The starting design was an 80-residue helical minibinder against a PemK/MazF family toxin from a type II toxin-antitoxin system.

Target sequence: MTSSLPRPDQITQGQIVWLSMDPTQGREQAKHRPHLVLSLPPTHRATHILTGVPLTSTDRGWPMHVQWSPGSFAMCEQVRSFAYQRITKVEPDVHDVSAILRTVDMLWGRGTP

Starting binder: SFEERREFYRKMLEAIAREGDSSLSEAEIERAAARIAELYRAGDAERAKAEIRALLEEAGALAPEEIDKFIGFIDNLLSQ

Predicted complex (target, then binder):
Amino acid sequence: MTSSLPRPDQITQGQIVWLSMDPTQGREQAKHRPHLVLSLPPTHRATHILTGVPLTSTDRGWPMHVQWSPGSFAMCEQVRSFAYQRITKVEPDVHDVSAILRTVDMLWGRGTP
Amino acid sequence: SFEERREFYRKMLEAIAREGDSSLSEAEIERAAARIAELYRAGDAERAKAEIRALLEEAGALAPEEIDKFIGFIDNLLSQ
Repeated sequence: MTSSLPRPDQITQGQIVWLSMDPTQGREQAKHRPHLVLSLPPTHRATHILTGVPLTSTDRGWPMHVQWSPGSFAMCEQVRSFAYQRITKVEPDVHDVSAILRTVDMLWGRGTP
Repeated sequence: SFEERREFYRKMLEAIAREGDSSLSEAEIERAAARIAELYRAGDAERAKAEIRALLEEAGALAPEEIDKFIGFIDNLLSQ
């Protein structure tokens, strides 16, 4: 059955959301991919846009790929915004994203493109 | 801090270079990364970018378009 997806203001920083990545928007991610949410509910309510980092099980040993869970890594250099409407699943647990936020801060210093 | 960002990027560059072609020694990778950091410190961003490209191309861990993106990213953060 279709889920009772939370409303935008019910999705918080540290939750995992799964996105339908429309095929070939110039990228190779045609599958659903989990993201850890970094943005906050007031923004989600106001804009219906979230920001998060995609997750991978591949350990490349890169310092900007932050291990947030055994066997899972947040690709901080790929932080991205996405529409709430693209979310297909929201996992209920809230994870600590402090290391991810620090890493994004380092990557986005003062000289972001 | 800026120093933390420089150390972070040095480690990133070394990790990516090690992932690729094993013909590069650890010492060669470390020397290249140190030279690149010195070039940025001296304000010579164009040479630094050329050195990053040469290192990543030799290492072979990234596709050409990925190399371009990483060069731009590193340059934006290290050239102040």

Every structure and change in binding described here was predicted by computer, and none was measured at the bench.

The binder sat on the target mainly through helices 1 and 4. On helix 1, F8 lay against target P63, M64, T103, M106 and L107, M12 against target P63 and M64, and I16 against target W62. Binder E19 made a salt bridge with target R60 and a hydrogen bond to target W62, which the binder's loop residue L62 also touched. On helix 4, F70 met target W62 and M64, F73 met target L107, and L77 met target M106. Below, residues are the binder's unless marked as the target's.

The E66Y mutant, on helix 4, was predicted to be less able to bind. E66 had no stable target contact, and with tyrosine the binder could not be placed reliably, so the contacts did not explain the loss. The starting design remained the current lead.

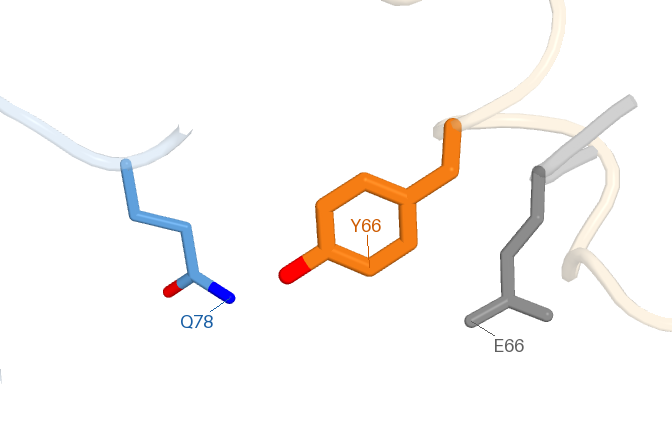
E66Y near target Q78, with the old side chain in gray, the new one in orange and target residues in blue. In every panel, a dashed line is a polar contact in that particular model; some don't hold up in repeat predictions, and the text doesn't count them.

The F8L substitution reduced predicted affinity. The phenylalanine had spanned a largely hydrophobic patch between a target loop and helix, and the mutant had no dependable binding mode. Leucine was probably too small to cover that surface.

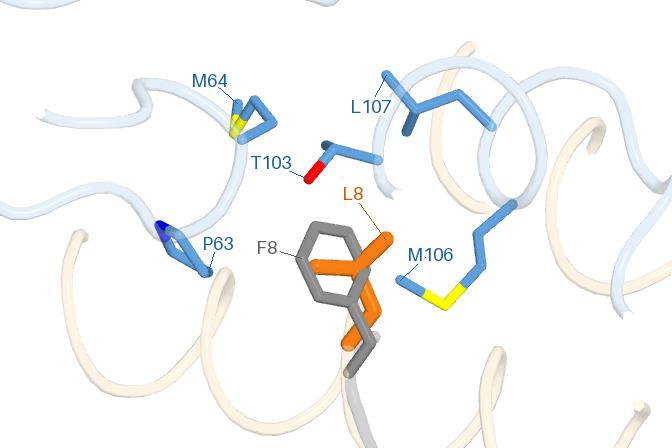
F8L beside target P63, M64, T103, M106 and L107.

Y40F, on helix 2, made the binder bind worse in the prediction. Y40 had no consistent target contact at this stage, and the mutant's placement was uncertain, leaving no visible reason why the hydroxyl mattered.

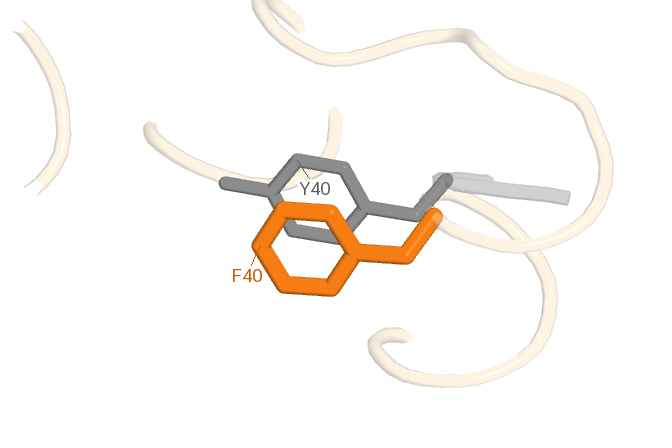
Y40F laid onto the earlier pose, with no target residue close enough to draw.

The computed outcome of F70L was a loss of binding. F70 had rested against target W62 and M64, while the leucine mutant found no convincing fit. A shorter, branched side chain may have reached them less well.

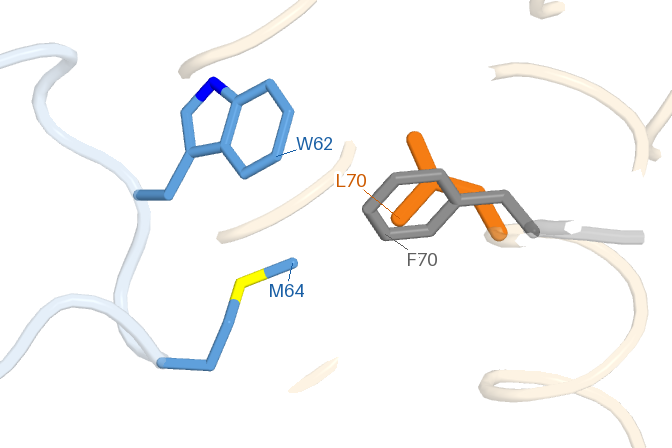
F70L beside target W62 and M64.

For the L77N mutant, the expected strength of binding shrank. L77 had touched target M106, and the mutant could not be positioned with confidence. A polar amide was plausibly a poor partner for that methionine.

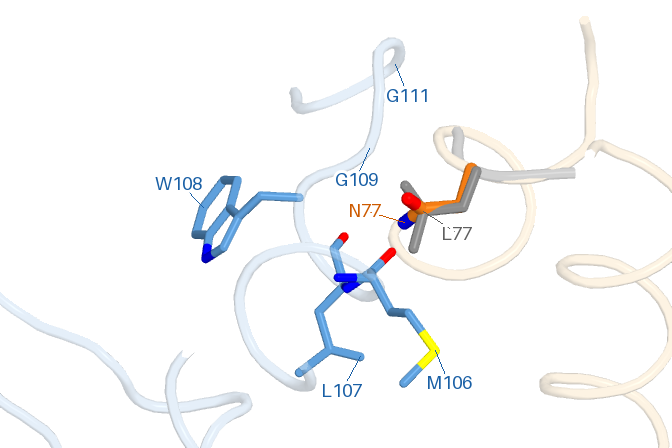
L77N laid onto the earlier pose, near target M106, L107 and W108.

When Y9M was introduced on helix 1, the modelled complex was weaker. Y9 had made no persistent contact and the mutant had no trustworthy pose, so the cause was unclear. None of these substitutions was carried forward.

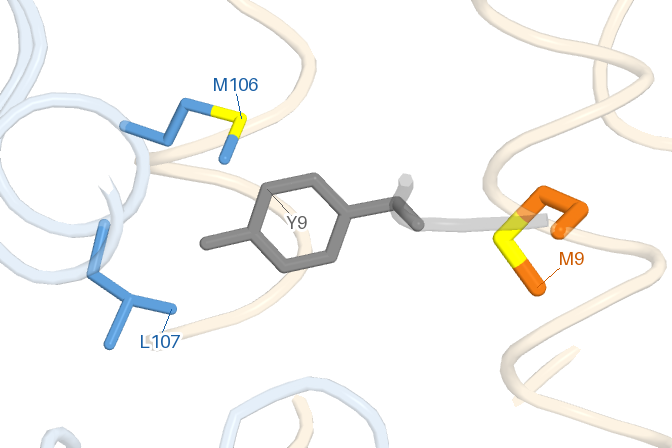
Y9M laid onto the earlier pose, near target M106 and L107.

The F73S mutant was predicted to be better able to bind. F73 had leaned on target L107, whereas serine hydrogen-bonded to the backbone of target E77 and V79 and sat against target V79 and W108. The binder shifted: E4 reached target M106, R5 bonded to the backbone of target D105 and M106, and F70 left target M64. Trading a bulky ring for a small hydroxyl probably let helix 4 settle against exposed target backbone. This became the current lead.

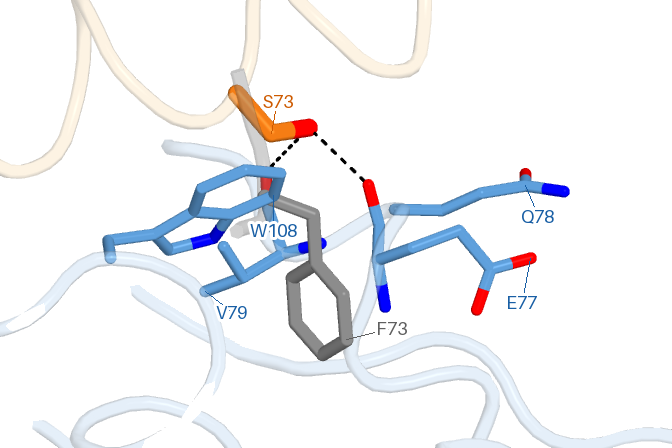
F73S near target E77, Q78, V79 and W108, with the old binder laid onto the new pose.

On this background, F8L sharply reduced predicted affinity. F8 had kept the same partners through the shift, and leucine again left the binding mode unresolved. That suggested the ring was an anchor in both poses.

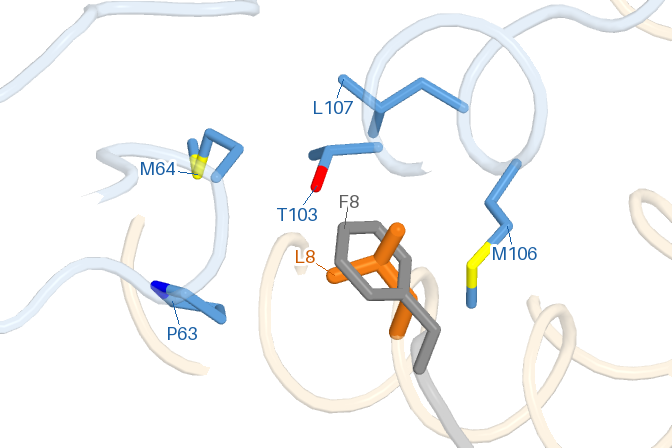
F8L among target P63, M64, T103, M106 and L107.

S73K made the modelled binding far worse. Serine had bonded to the backbone of target E77 and V79, but no reliable arrangement emerged with lysine. Since phenylalanine also did worse than serine, the site appeared to suit a small side chain.

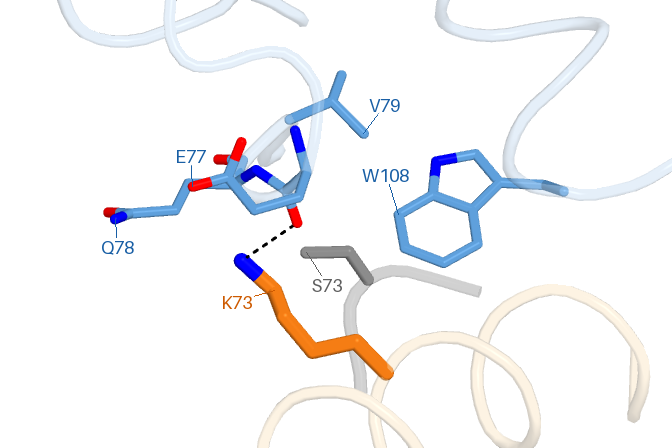
S73K beside target E77, Q78, V79 and W108.

The outcome of F70M was a large predicted gain in binding. In the current lead F70 lay against target E77 and W108; methionine met target V79 and R80 as the binder moved again. R5 and Y9 came to rest on target M106 while E4 left it, and Y9 moved its hydrogen bond from the backbone of target L107 to that of M106. A long, flexible, unbranched chain may have fitted better than either a ring or leucine, although leucine was tried only in the starting design. The current lead now carried F73S and F70M.

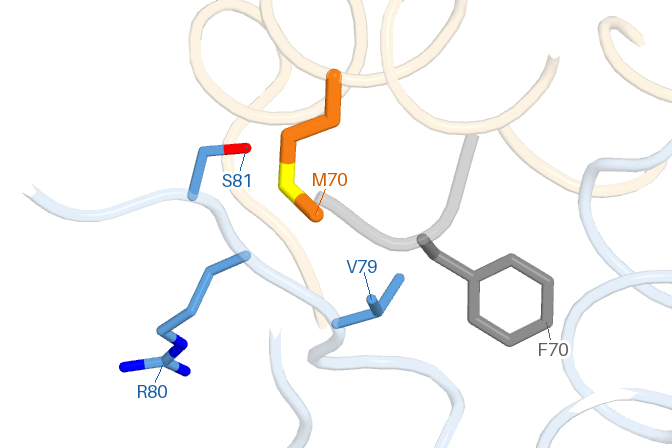
F70M near target V79, R80 and S81, with the old binder laid onto the new pose.

For the I16M mutant, on helix 1, the computed strength of binding grew. Methionine kept isoleucine's contact with target M64 and added target E77, presumably through its longer reach. Elsewhere, K69 gained target R80, M70 gained target E77 and I71 gained target W108. Hydrogen bonds from R5 to target M106 and from E19 to target W62 were lost, and A45 eased away from target R110. I16M joined the current lead.

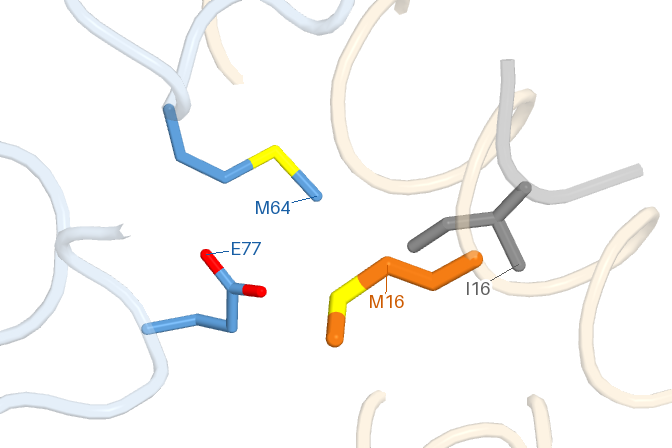
I16M beside target M64 and E77.

When E66Y was introduced into this lead, the predicted complex was weaker. Glutamate had only grazed target R80, while tyrosine lay against target E77 and Q78 and hydrogen-bonded to both. But the binder shifted, and although R5 and Y9 found new backbone hydrogen bonds, Y9 lost target M106 and A15 lost target W62. The richer local contacts may have come at the expense of helix 1's fit.

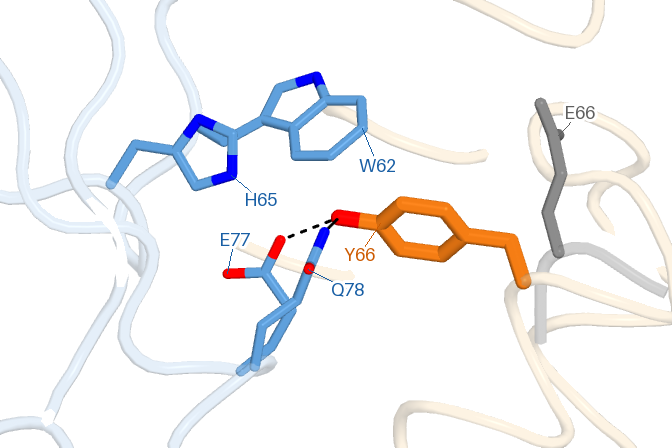
E66Y near target W62, H65, E77 and Q78, with the old binder laid onto the new pose.

The Y40F mutant was expected to be far less able to bind. By now Y40 had joined the interface, hydrogen-bonding to the backbone of target G109 and touching target G111. Phenylalanine met target W108 and G109 without that bond, and in the altered pose Y9, A15 and K49 lost packing against target M106, W62 and W108, respectively. The hydroxyl probably helped hold this target loop in register.

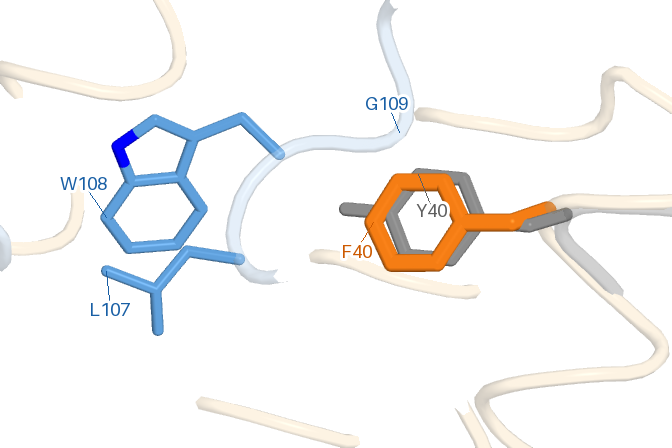
Y40F near target L107, W108 and G109, with the old binder laid onto the new pose.

The L78E substitution, on helix 4, greatly reduced computed affinity. Both side chains lay against target R110, but glutamate formed no salt bridge with it. R5 and Y9 gained backbone hydrogen bonds, while K11 lost target P63, Y40 lost target G111 and K49 lost target W108. Arginine has a greasy stem as well as a charged tip, so leucine may have suited the stem, whereas glutamate would have had to shed water for little return.

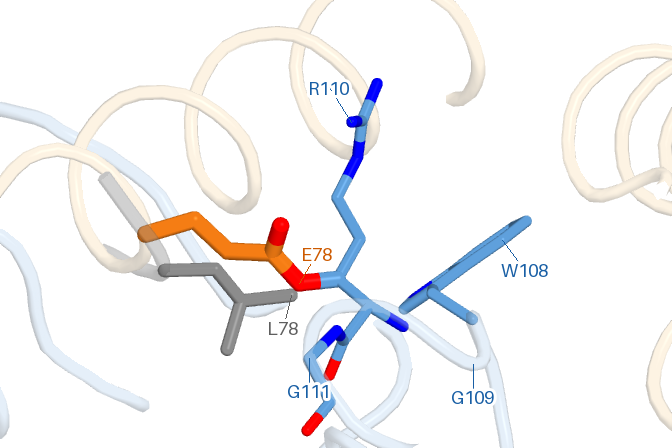
L78E beside target W108, G109, R110 and G111.

Y40K made the binder bind far worse in the model. Lysine kept a hydrogen bond to the backbone of target G109 but lost the contact with target G111. R53 and D75 also let go of target W108, and K69 of target R80. Together with Y40F, this suggested that the position needed both tyrosine's ring and its hydrogen bond donor.

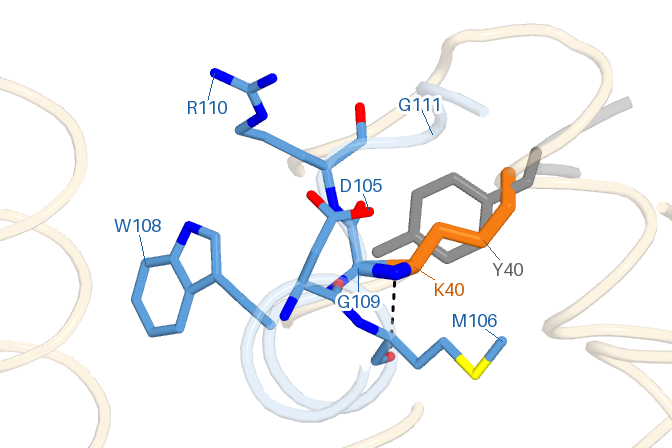
Y40K near target M106, W108, G109 and G111.

The predicted outcome of K69Q, on helix 4, was a large loss of binding. Lysine had lain alongside target R80 despite their like charges, while glutamine only brushed target Q78 and R80. The pose changed, costing Y9, Y40 and K49 their packing against target M106, G111 and W108, respectively. Lysine's longer hydrocarbon stretch may have been what counted.

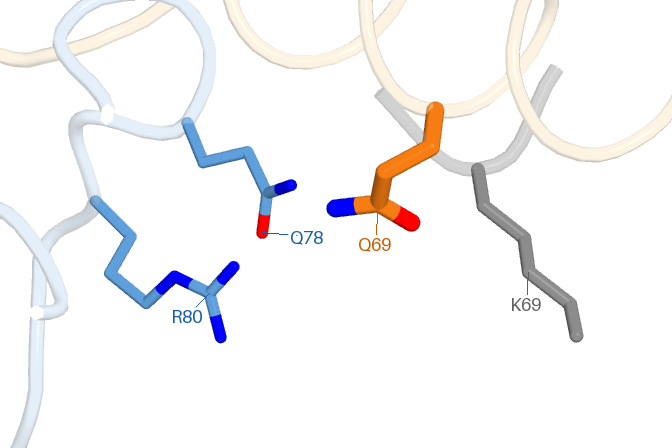
K69Q near target Q78 and R80, with the old binder laid onto the new pose.

For the A45R mutant, on helix 3, the modelled strength of binding shrank greatly. Alanine had scarcely reached target R110, and arginine pressed against it. Y9 lost target M106 and K11 lost target P63, although R5, Y9 and E19 gained hydrogen bonds. Crowding or charge repulsion could have been responsible, but the contacts did not settle which. The current lead was unchanged.

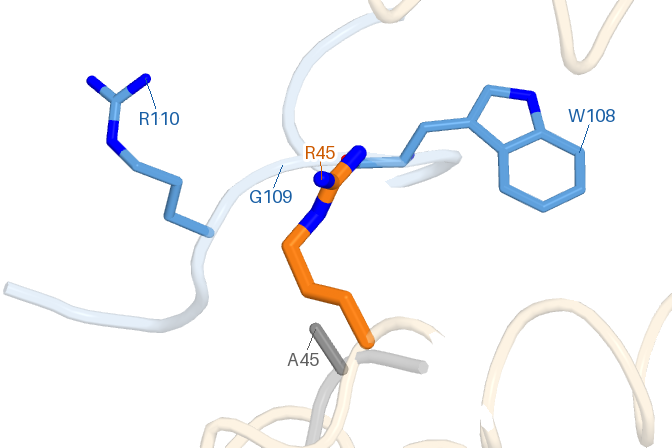
A45R near target W108, G109 and R110, with the old binder laid onto the new pose.

The best design overall carried I16M, F70M and F73S. It was predicted to bind far better than the start, with a confidently modelled interface.

Final binder: SFEERREFYRKMLEAMAREGDSSLSEAEIERAAARIAELYRAGDAERAKAEIRALLEEAGALAPEEIDKMIGSIDNLLSQ

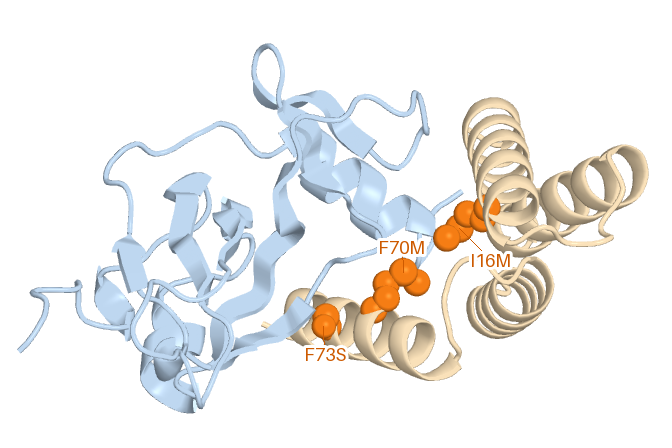
The final complex, with the target in pale blue, the binder in pale orange and the side chains changed by I16M, F70M and F73S as orange spheres.

For this target, the predictions favored phenylalanine at position 8 over the patch around target P63, M64, M106 and L107. They favored flexible methionines at 16 and 70, reaching target M64, E77 and V79, and a small hydrogen-bonding serine at 73, which ended up bonded to the backbone of target S81. Tyrosine at 40 and leucine at 78 suited the target loop from G109 to G111, and lysine at 69 suited target R80.

The final model also surrounded target W108 with K49, I52, R53, I71, I74 and D75, kept E19 paired with target R60, and set L77 against target L38, S39 and T51, though those contacts were not tested directly in that pose. The predictions disfavored shrinking F8, putting bulk at 73, removing either the ring or the hydroxyl of Y40, and placing glutamine at 69 or tyrosine at 66. Beside target R110, they preferred nonpolar A45 and L78 to the charged replacements tried.